The target is a bacterial RidA family protein.

Target sequence: MAEQTKQVLDNIKSVLALAGCTMEDVVKTHVYVQDARDFGGFNAVYANYFPKDPPARTTAEARLMIDIKVEIEAIAYKPL

Starting antibody Fv, with each chain numbered sequentially: VH: QVQLVESGGGVVQPGGSLRLSCAASGFTFSSAYMHWVRQVPGKGLEWVAIISDDGSFKYYADSVQGRFTISRDNSKKTLFLRMNSLRAEDTAVYYCAKQLGQYPYLSYWGQGTLVTVSS VL: DIQMTQSPSTLSASVGDRVTITCRASQGIYDFLAWYQQKPGKAPKLLIYKASTLQSGVPSRFSGSGSGTEFTLTITSLQPEDFATYYCQQIDRSFTFGQGTKVEIK

A model of the two together, with the target as the first chain:
Amino acid sequence: MAEQTKQVLDNIKSVLALAGCTMEDVVKTHVYVQDARDFGGFNAVYANYFPKDPPARTTAEARLMIDIKVEIEAIAYKPL
Amino acid sequence: QVQLVESGGGVVQPGGSLRLSCAASGFTFSSAYMHWVRQVPGKGLEWVAIISDDGSFKYYADSVQGRFTISRDNSKKTLFLRMNSLRAEDTAVYYCAKQLGQYPYLSYWGQGTLVTVSS
Amino acid sequence: DIQMTQSPSTLSASVGDRVTITCRASQGIYDFLAWYQQKPGKAPKLLIYKASTLQSGVPSRFSGSGSGTEFTLTITSLQPEDFATYYCQQIDRSFTFGQGTKVEIK
């Protein structure tokens, strides 16, 4: 779990940077976990990416693709 | 200052039901993940359940899955644990606990409420 | 399931002693570990999270170290208020506690 969470969040960070955004510009996340037992390991990594004023988060247990433990979608807002 | 006060413990027969409450104050309850943890008197700690800040995500220990329900009322700043089909091994002090922000560590605990399941 | 094994189960020590408690995980858990202190008749208190980060208000004589499968809690100069039971907890997969270590007056 921890390794996949890190990879997904690093990918989101990279995509946001292409748009001139940082993780601090994220206002909402949607998190899908394959197995709720891994939620602690997910949270332990996730919290490092949002240390101050974390975005609103919705979390659900969902059947994901084979070998995928977590999926994360992010919505960022940066006014011009 | 963070305060958590459990209530609703007592003596109940095997197969019975009980509802625990945890009154919260001193923090933004609607933004906090909450847990239940139990302890058999004179023994170790056992995690029981977690609920997300909006109540949309819940997860239970295998020992209580299907029998216990965690819930919350954010307008009343109250956490609940409904316990059904109670067994002797459910006898314990039940603590509610506040998660440390987004990190799933238990930063503040109530003083607990005793549940005794005996015939 | 990740099993957490603490050693020793009971430890006798004197005020001023250096005390070390060990916690071992049945599989790697990175640094996803907390230490708690519990005095008789009281709720547990968070001492350390992320294996080595001191919780606010916890005295600096407490320290944590380790990663992977082996972790230690150290008290550098034991005080009268430190006689308690100490629990580790892993949070990587579910939330499993160790069985506890009781620190008693020698």

Nothing here has been measured: the structures and all effects on binding are a model's predictions.

In the binder, VH Q99 grazes target N43, while VH Q102 rests against target A47 and P54. Statement: VH Q99D/Q102Y is predicted to impair recognition of the target. True?

Result: True, predicted recognition is impaired, and the starting design remains the parent. VH D99 has no lasting contact, although VH Y102 adds target Y46 and R57 to its neighbours. The wider contact does not explain the loss, and neither mutation can be blamed alone.

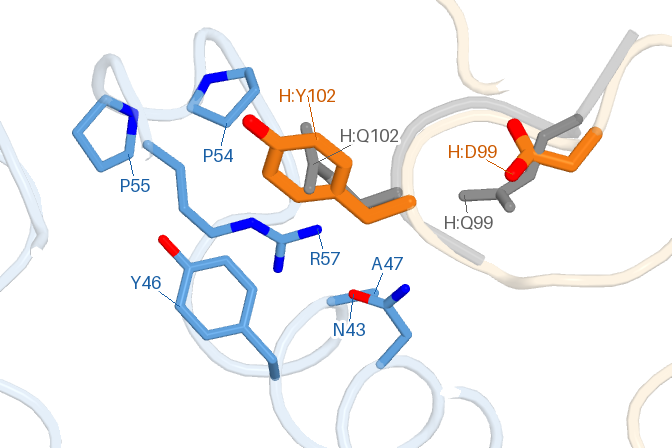
VH Q99D/Q102Y near target N43, Y46, A47, P54 and R57, with old side chains in gray, new ones in orange and target residues in blue. Each close-up shows one of several predicted models, with close polar atoms joined by dashes; some don't hold up in repeat predictions, and the text doesn't count them.

VH F57 lies against target A36, F39 and T59, VH Q102 against target A47 and P54, and VL F32 against target A2, G41 and A44. Does VH F57V/Q102N with VL F32L sacrifice predicted binding strength?

Result: Yes, a great deal of predicted strength is sacrificed, and the parent stays. The model cannot place this variant reliably, so its contacts are unknown. Removing both aromatic rings may leave too little surface to seat the binder.

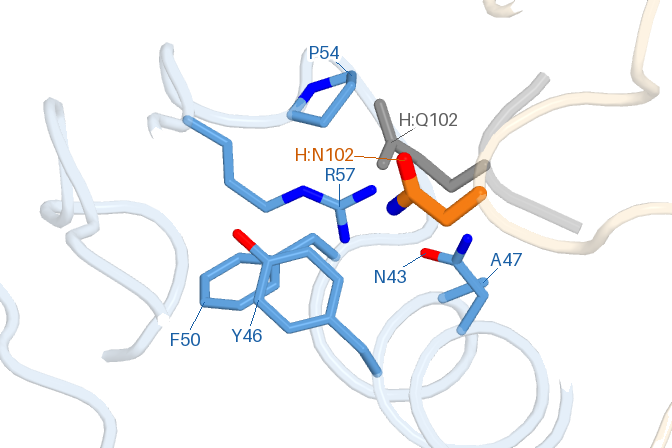
VH Q102N, overlaid on the parent's pose, near target N43, Y46, A47 and P54.

The ring of VH F57 covers target A36, F39 and T59, and that of VL F32 covers target A2, G41 and A44. Does VH F57M with VL F32L weaken or strengthen modelled binding?

Result: It greatly weakens modelled binding, and the parent is kept. Again no dependable bound arrangement emerges, this time with VH Q102 intact. Both replacements are hydrophobic, which suggests that ring shape or size matters at one or both positions.

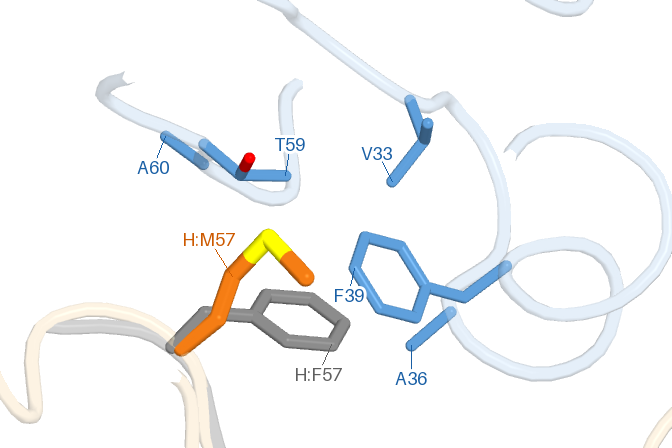
VH F57M, overlaid on the parent's pose, near target V33, A36, F39 and T59.

In CDR-L3, VL S94 shares a backbone hydrogen bond with target R37, and VL F95 sits on target G40. Does VL S94L/F95Y reduce the binder's predicted affinity?

Result: No, it raises predicted affinity, and this variant becomes the parent. VL L94 keeps the backbone bond and also leans on target R37, while VL Y95 stays on target G40. VH Y103 gains packing against target A44 and N48. Leucine may suit the nonpolar stretch of the arginine side chain, though its effect is not isolated.

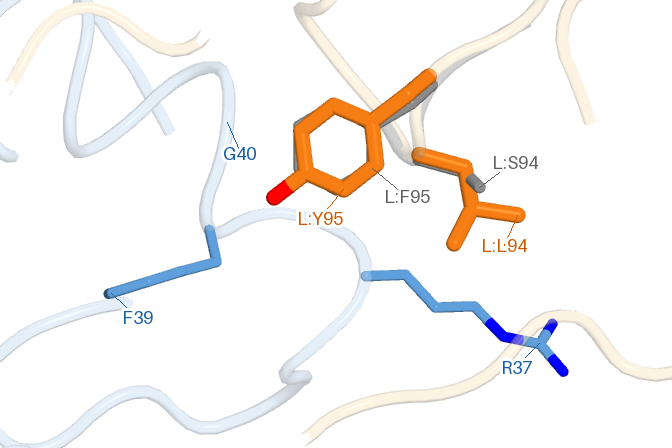
VL S94L/F95Y beside target R37, F39 and G40.

VH P104, in CDR-H3, nestles against target G40 and N43. Statement: VH P104D is expected to impair recognition. True?

Result: Not true; predicted recognition improves, and the mutation is carried forward. VH D104 hydrogen-bonds to target N43, as does the backbone of VH Q102. Satisfying this amide seems to outweigh the loss of polar links from VH Y59 and VH D62 to target R37, and of VH Q102's contact with target Y46.

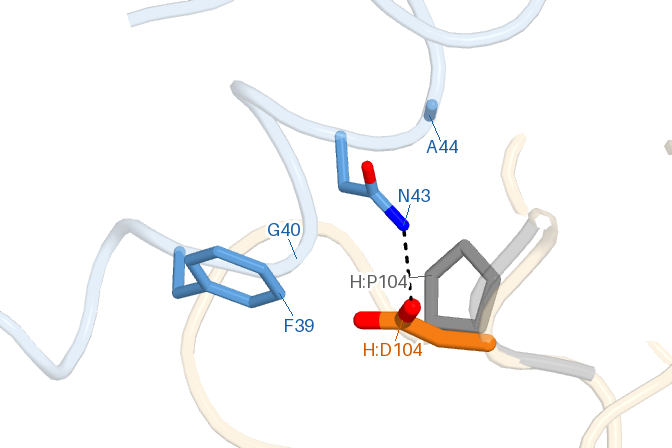
VH P104D beside target F39, G40, N43 and A44.

VH Y33, in CDR-H1, touches target F39 and hydrogen-bonds to target R57. VH Y59, in CDR-H2, meets target A36 and R37, and VL Y95 meets target G40. Does VH Y33L/Y59L with the reversion VL Y95F sacrifice computed binding strength?

Result: No, computed strength improves, making this the new parent. Each position keeps its packing partners, though the bond to target R57 goes. Framework residues VH D62 and VL D1 form salt bridges with target R37, and VH Q102 trades a bond to the target F50 backbone for contact with target A47. The smaller side chains may let the binder settle better, but no single mutation can take the credit.

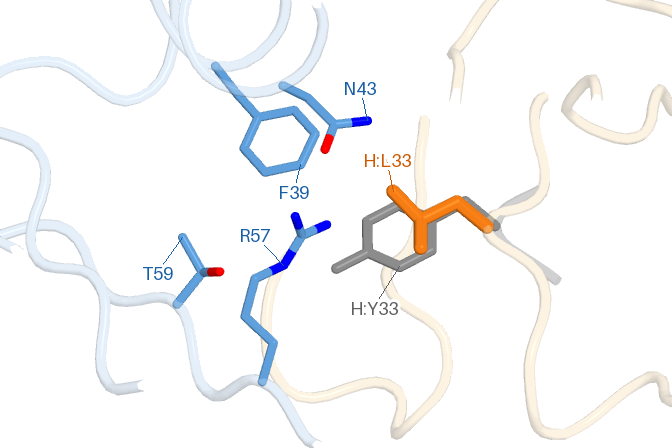
VH Y33L near target F39, N43, R57 and T59.

Along CDR-H2, VH I50 contacts target F39, VH F57 spans target A36, F39 and T59, and VH L59 meets target A36 and R37. Does VH I50Y/F57V/L59V weaken or strengthen predicted binding?

Result: It weakens predicted binding, so the parent stands. VH Y50 and VH V59 keep the same partners, and VH S56 gains a hydrogen bond to the target T59 backbone. VH V57, however, reaches only target T59. Its retreat from target A36 and F39 is a plausible cause.

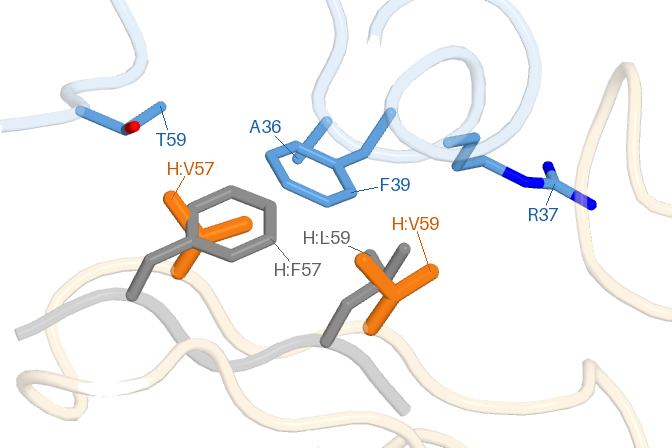
VH F57V/L59V beside target A36, R37, F39 and T59.

VH I50 abuts target F39, VH L59 abuts target A36 and R37, and VL D92 bonds backbone to backbone with target G41. Does VH I50M/L59K with VL D92E reduce expected affinity?

Result: Yes, expected affinity falls, and the variant is dropped. Those contacts persist, but VH K59 brings a positive charge close to target R37. Elsewhere, VH F57 gains target V33 and VL Y30 loses target E3. Charge repulsion is a reasonable suspect, although the other mutations may contribute.

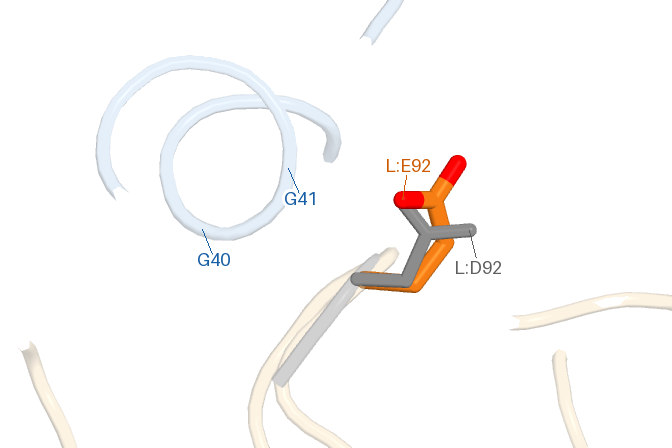
VL D92E beside target G40 and G41.

VH S56 only brushes target T59. VL R93 forms salt bridges with target D35 and D38 while lying against the like-charged target R37. Statement: VH S56G with VL R93A would impair recognition in the model. True?

Result: Not true; modelled recognition stays about steady, and the parent is retained. VH G56 still brushes target T59, and VL A93 just skims target R37 and D38. Relief from repulsion may offset the lost salt bridges.

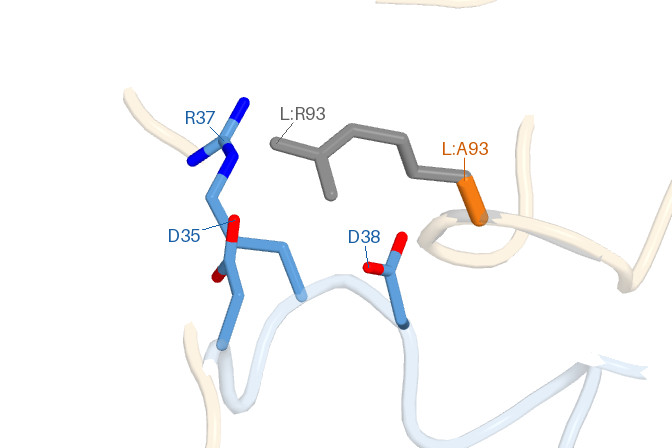
VL R93A near target D35, R37 and D38.

VL Y30 rests on target A2 and E3, and VL D92 shares a backbone bond with target G41. VL L94 both leans on target R37 and bonds to its backbone. Does VL Y30S/D92I/L94G sacrifice predicted binding strength?

Result: Yes, predicted strength is sacrificed, and the parent is unchanged. VL S30 has no stable contact, and VL G94 keeps only its backbone bond. VL I92 retains its bond and presses on target G41, but VL I91 loses its own backbone bond there, and VL F32 slips off target A2 and G41. Together the mutations appear to loosen the fit of VL.

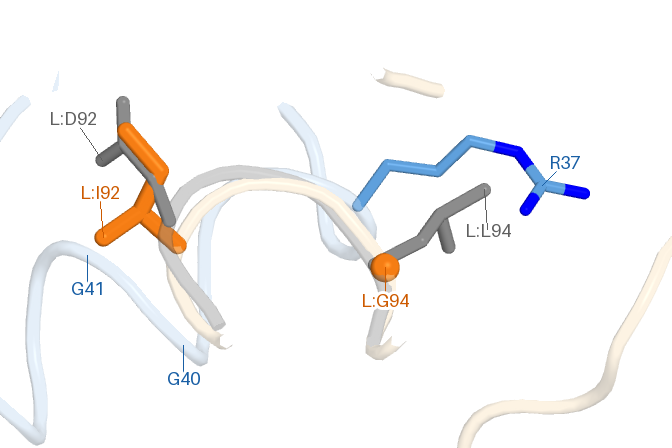
VL D92I/L94G beside target R37, G40 and G41.

VH Q102 touches target A47 and P54 and bonds through its backbone to target N43. VL F32 covers target A2, G41 and A44. Does VH Q102L with VL F32Q weaken or strengthen computed binding?

Result: It weakens computed binding, and neither mutation is kept. VH L102 preserves the old contacts and adds target Y46, whereas VL Q32 holds only target A44. The likelier cause is that a flexible, polar side chain covers these small residues less well than a ring.

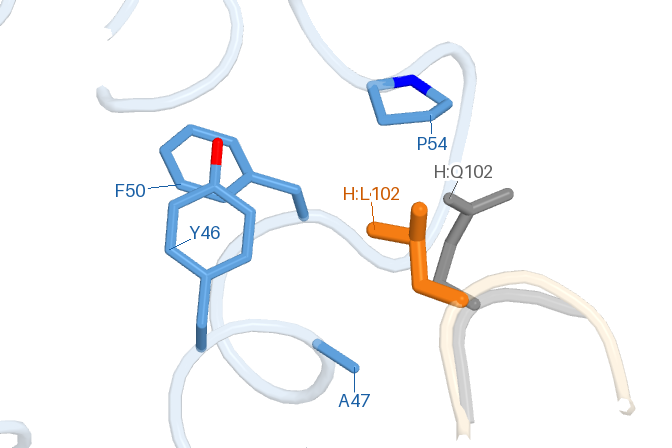
VH Q102L near target Y46, A47, F50 and P54.

VH F57 sits against target A36, F39 and T59, and tyrosine adds a hydroxyl to its ring. Does VH F57Y reduce predicted affinity?

Result: Yes, it reduces predicted affinity, so phenylalanine stays. VH Y57 keeps those neighbours, adds target V33 and hydrogen-bonds to the target A36 backbone. The contacts do not explain the decline; perhaps stripping water from the hydroxyl costs more than the bond repays.

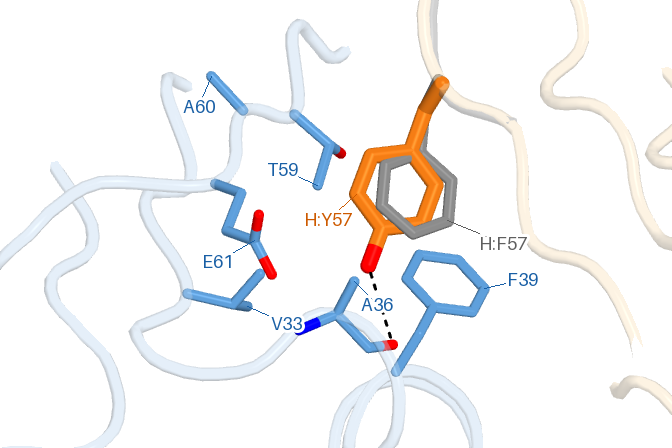
VH F57Y among target V33, A36, F39 and T59.

In CDR-H3, VH Y103 lies on target A47 and hydrogen-bonds to target N48. Statement: VH Y103V is predicted to impair recognition. True?

Result: Not true; predicted recognition is about the same, and the parent carries on. VH V103 touches target A44 instead, and VH Q102 loses target A47. The new nonpolar contact may compensate, or the old contacts may add little.

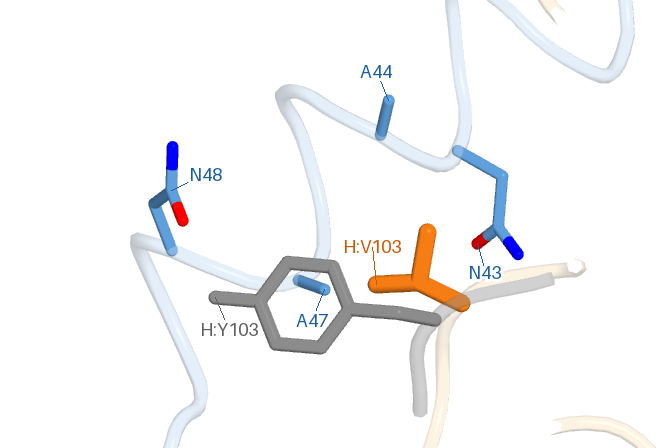
VH Y103V beside target N43, A44, A47 and N48.

In CDR-L1, VL Y30 lies against target A2 and E3. Does VL Y30W sacrifice modelled binding strength?

Result: No, modelled strength is roughly preserved, and the parent keeps its tyrosine. VL W30 meets the same target residues, so the larger ring seems to find nothing more to hold.

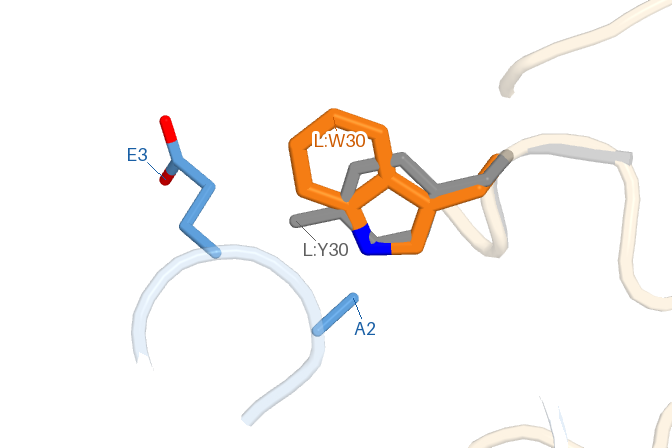
VL Y30W beside target A2 and E3.

VL F32, also in CDR-L1, spans target A2, G41 and A44, all in helices. Does VL F32V weaken or strengthen predicted binding?

Result: It weakens predicted binding sharply and is not adopted. VL V32 reaches target A2 and A44 but misses G41. Some contacts appear nearby, including VH Y103 and VL I91 with target A44, yet VH I50 loses target F39, VH F57 loses target T59, and VH D62 loses its salt bridge to target R37. The flat ring probably helps seat the whole Fv.

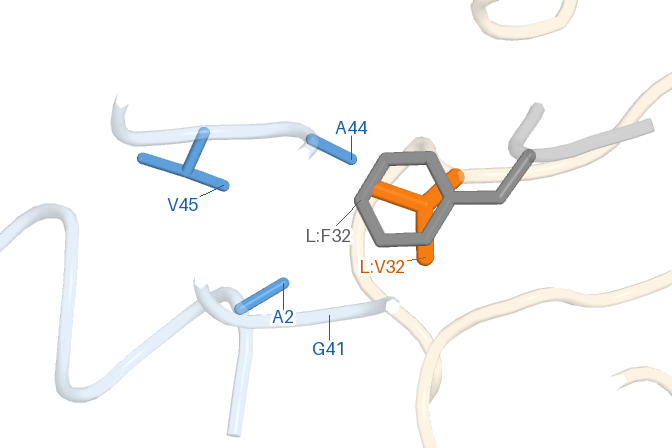
VL F32V near target A2, G41, A44 and V45.

VH D54, in CDR-H2, makes glancing contact with target R57. Does VH D54G reduce computed affinity?

Result: No, it leaves computed affinity about as it is, and the parent remains. VH G54 has no persistent target contact, which suggests that the aspartate contributes little despite the opposite charge nearby.

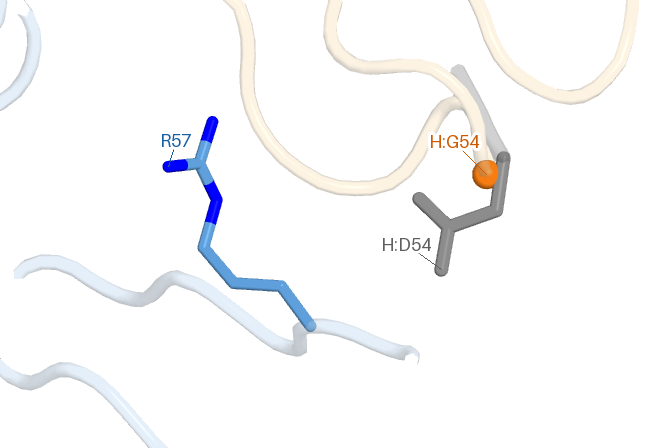
VH D54G near target R57.

The best design overall carries VH Y33L/Y59L/P104D and VL S94L, with VL F95 restored, and is predicted to bind far better than the starting design.

Final sequence: VH: QVQLVESGGGVVQPGGSLRLSCAASGFTFSSALMHWVRQVPGKGLEWVAIISDDGSFKLYADSVQGRFTISRDNSKKTLFLRMNSLRAEDTAVYYCAKQLGQYDYLSYWGQGTLVTVSS VL: DIQMTQSPSTLSASVGDRVTITCRASQGIYDFLAWYQQKPGKAPKLLIYKASTLQSGVPSRFSGSGSGTEFTLTITSLQPEDFATYYCQQIDRLFTFGQGTKVEIK

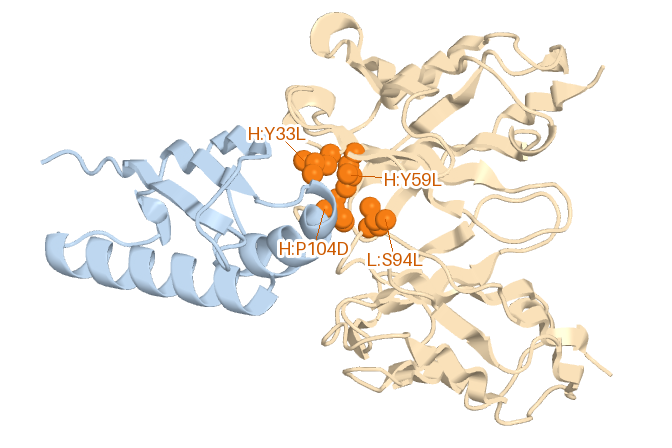
The whole final complex, with the target in pale blue, the binder in pale orange and side chains that differ from the start as orange spheres.

Against this target, the predictions favor phenylalanine at VL 32, over target A2, G41 and A44, and at VH 57, over target A36, F39 and T59. They also favor aspartate at VH 104 as a hydrogen-bond partner for target N43, the only gain traced to a single mutation.

Around these positions, the favored design has aliphatic side chains: VH L33 and VH I50 on target F39, and VH L59 and VL L94 on target R37, although the evidence comes from combined mutations. Acidic VH D62 and VL D1 pair with target R37, VL F95 covers target G40, and the CDR-L3 backbone bonds to target R37 and G41. There appears to be more freedom at VH 54, VH 56, VH 103 and VL 93, and either tyrosine or tryptophan serves at VL 30.

The predictions argue most clearly against shrinking VL F32 or adding a hydroxyl to VH F57. Less directly, they discourage removing the VH F57 ring, placing a positive charge at VH 59 beside target R37, and trimming VL 30 and VL 94 together.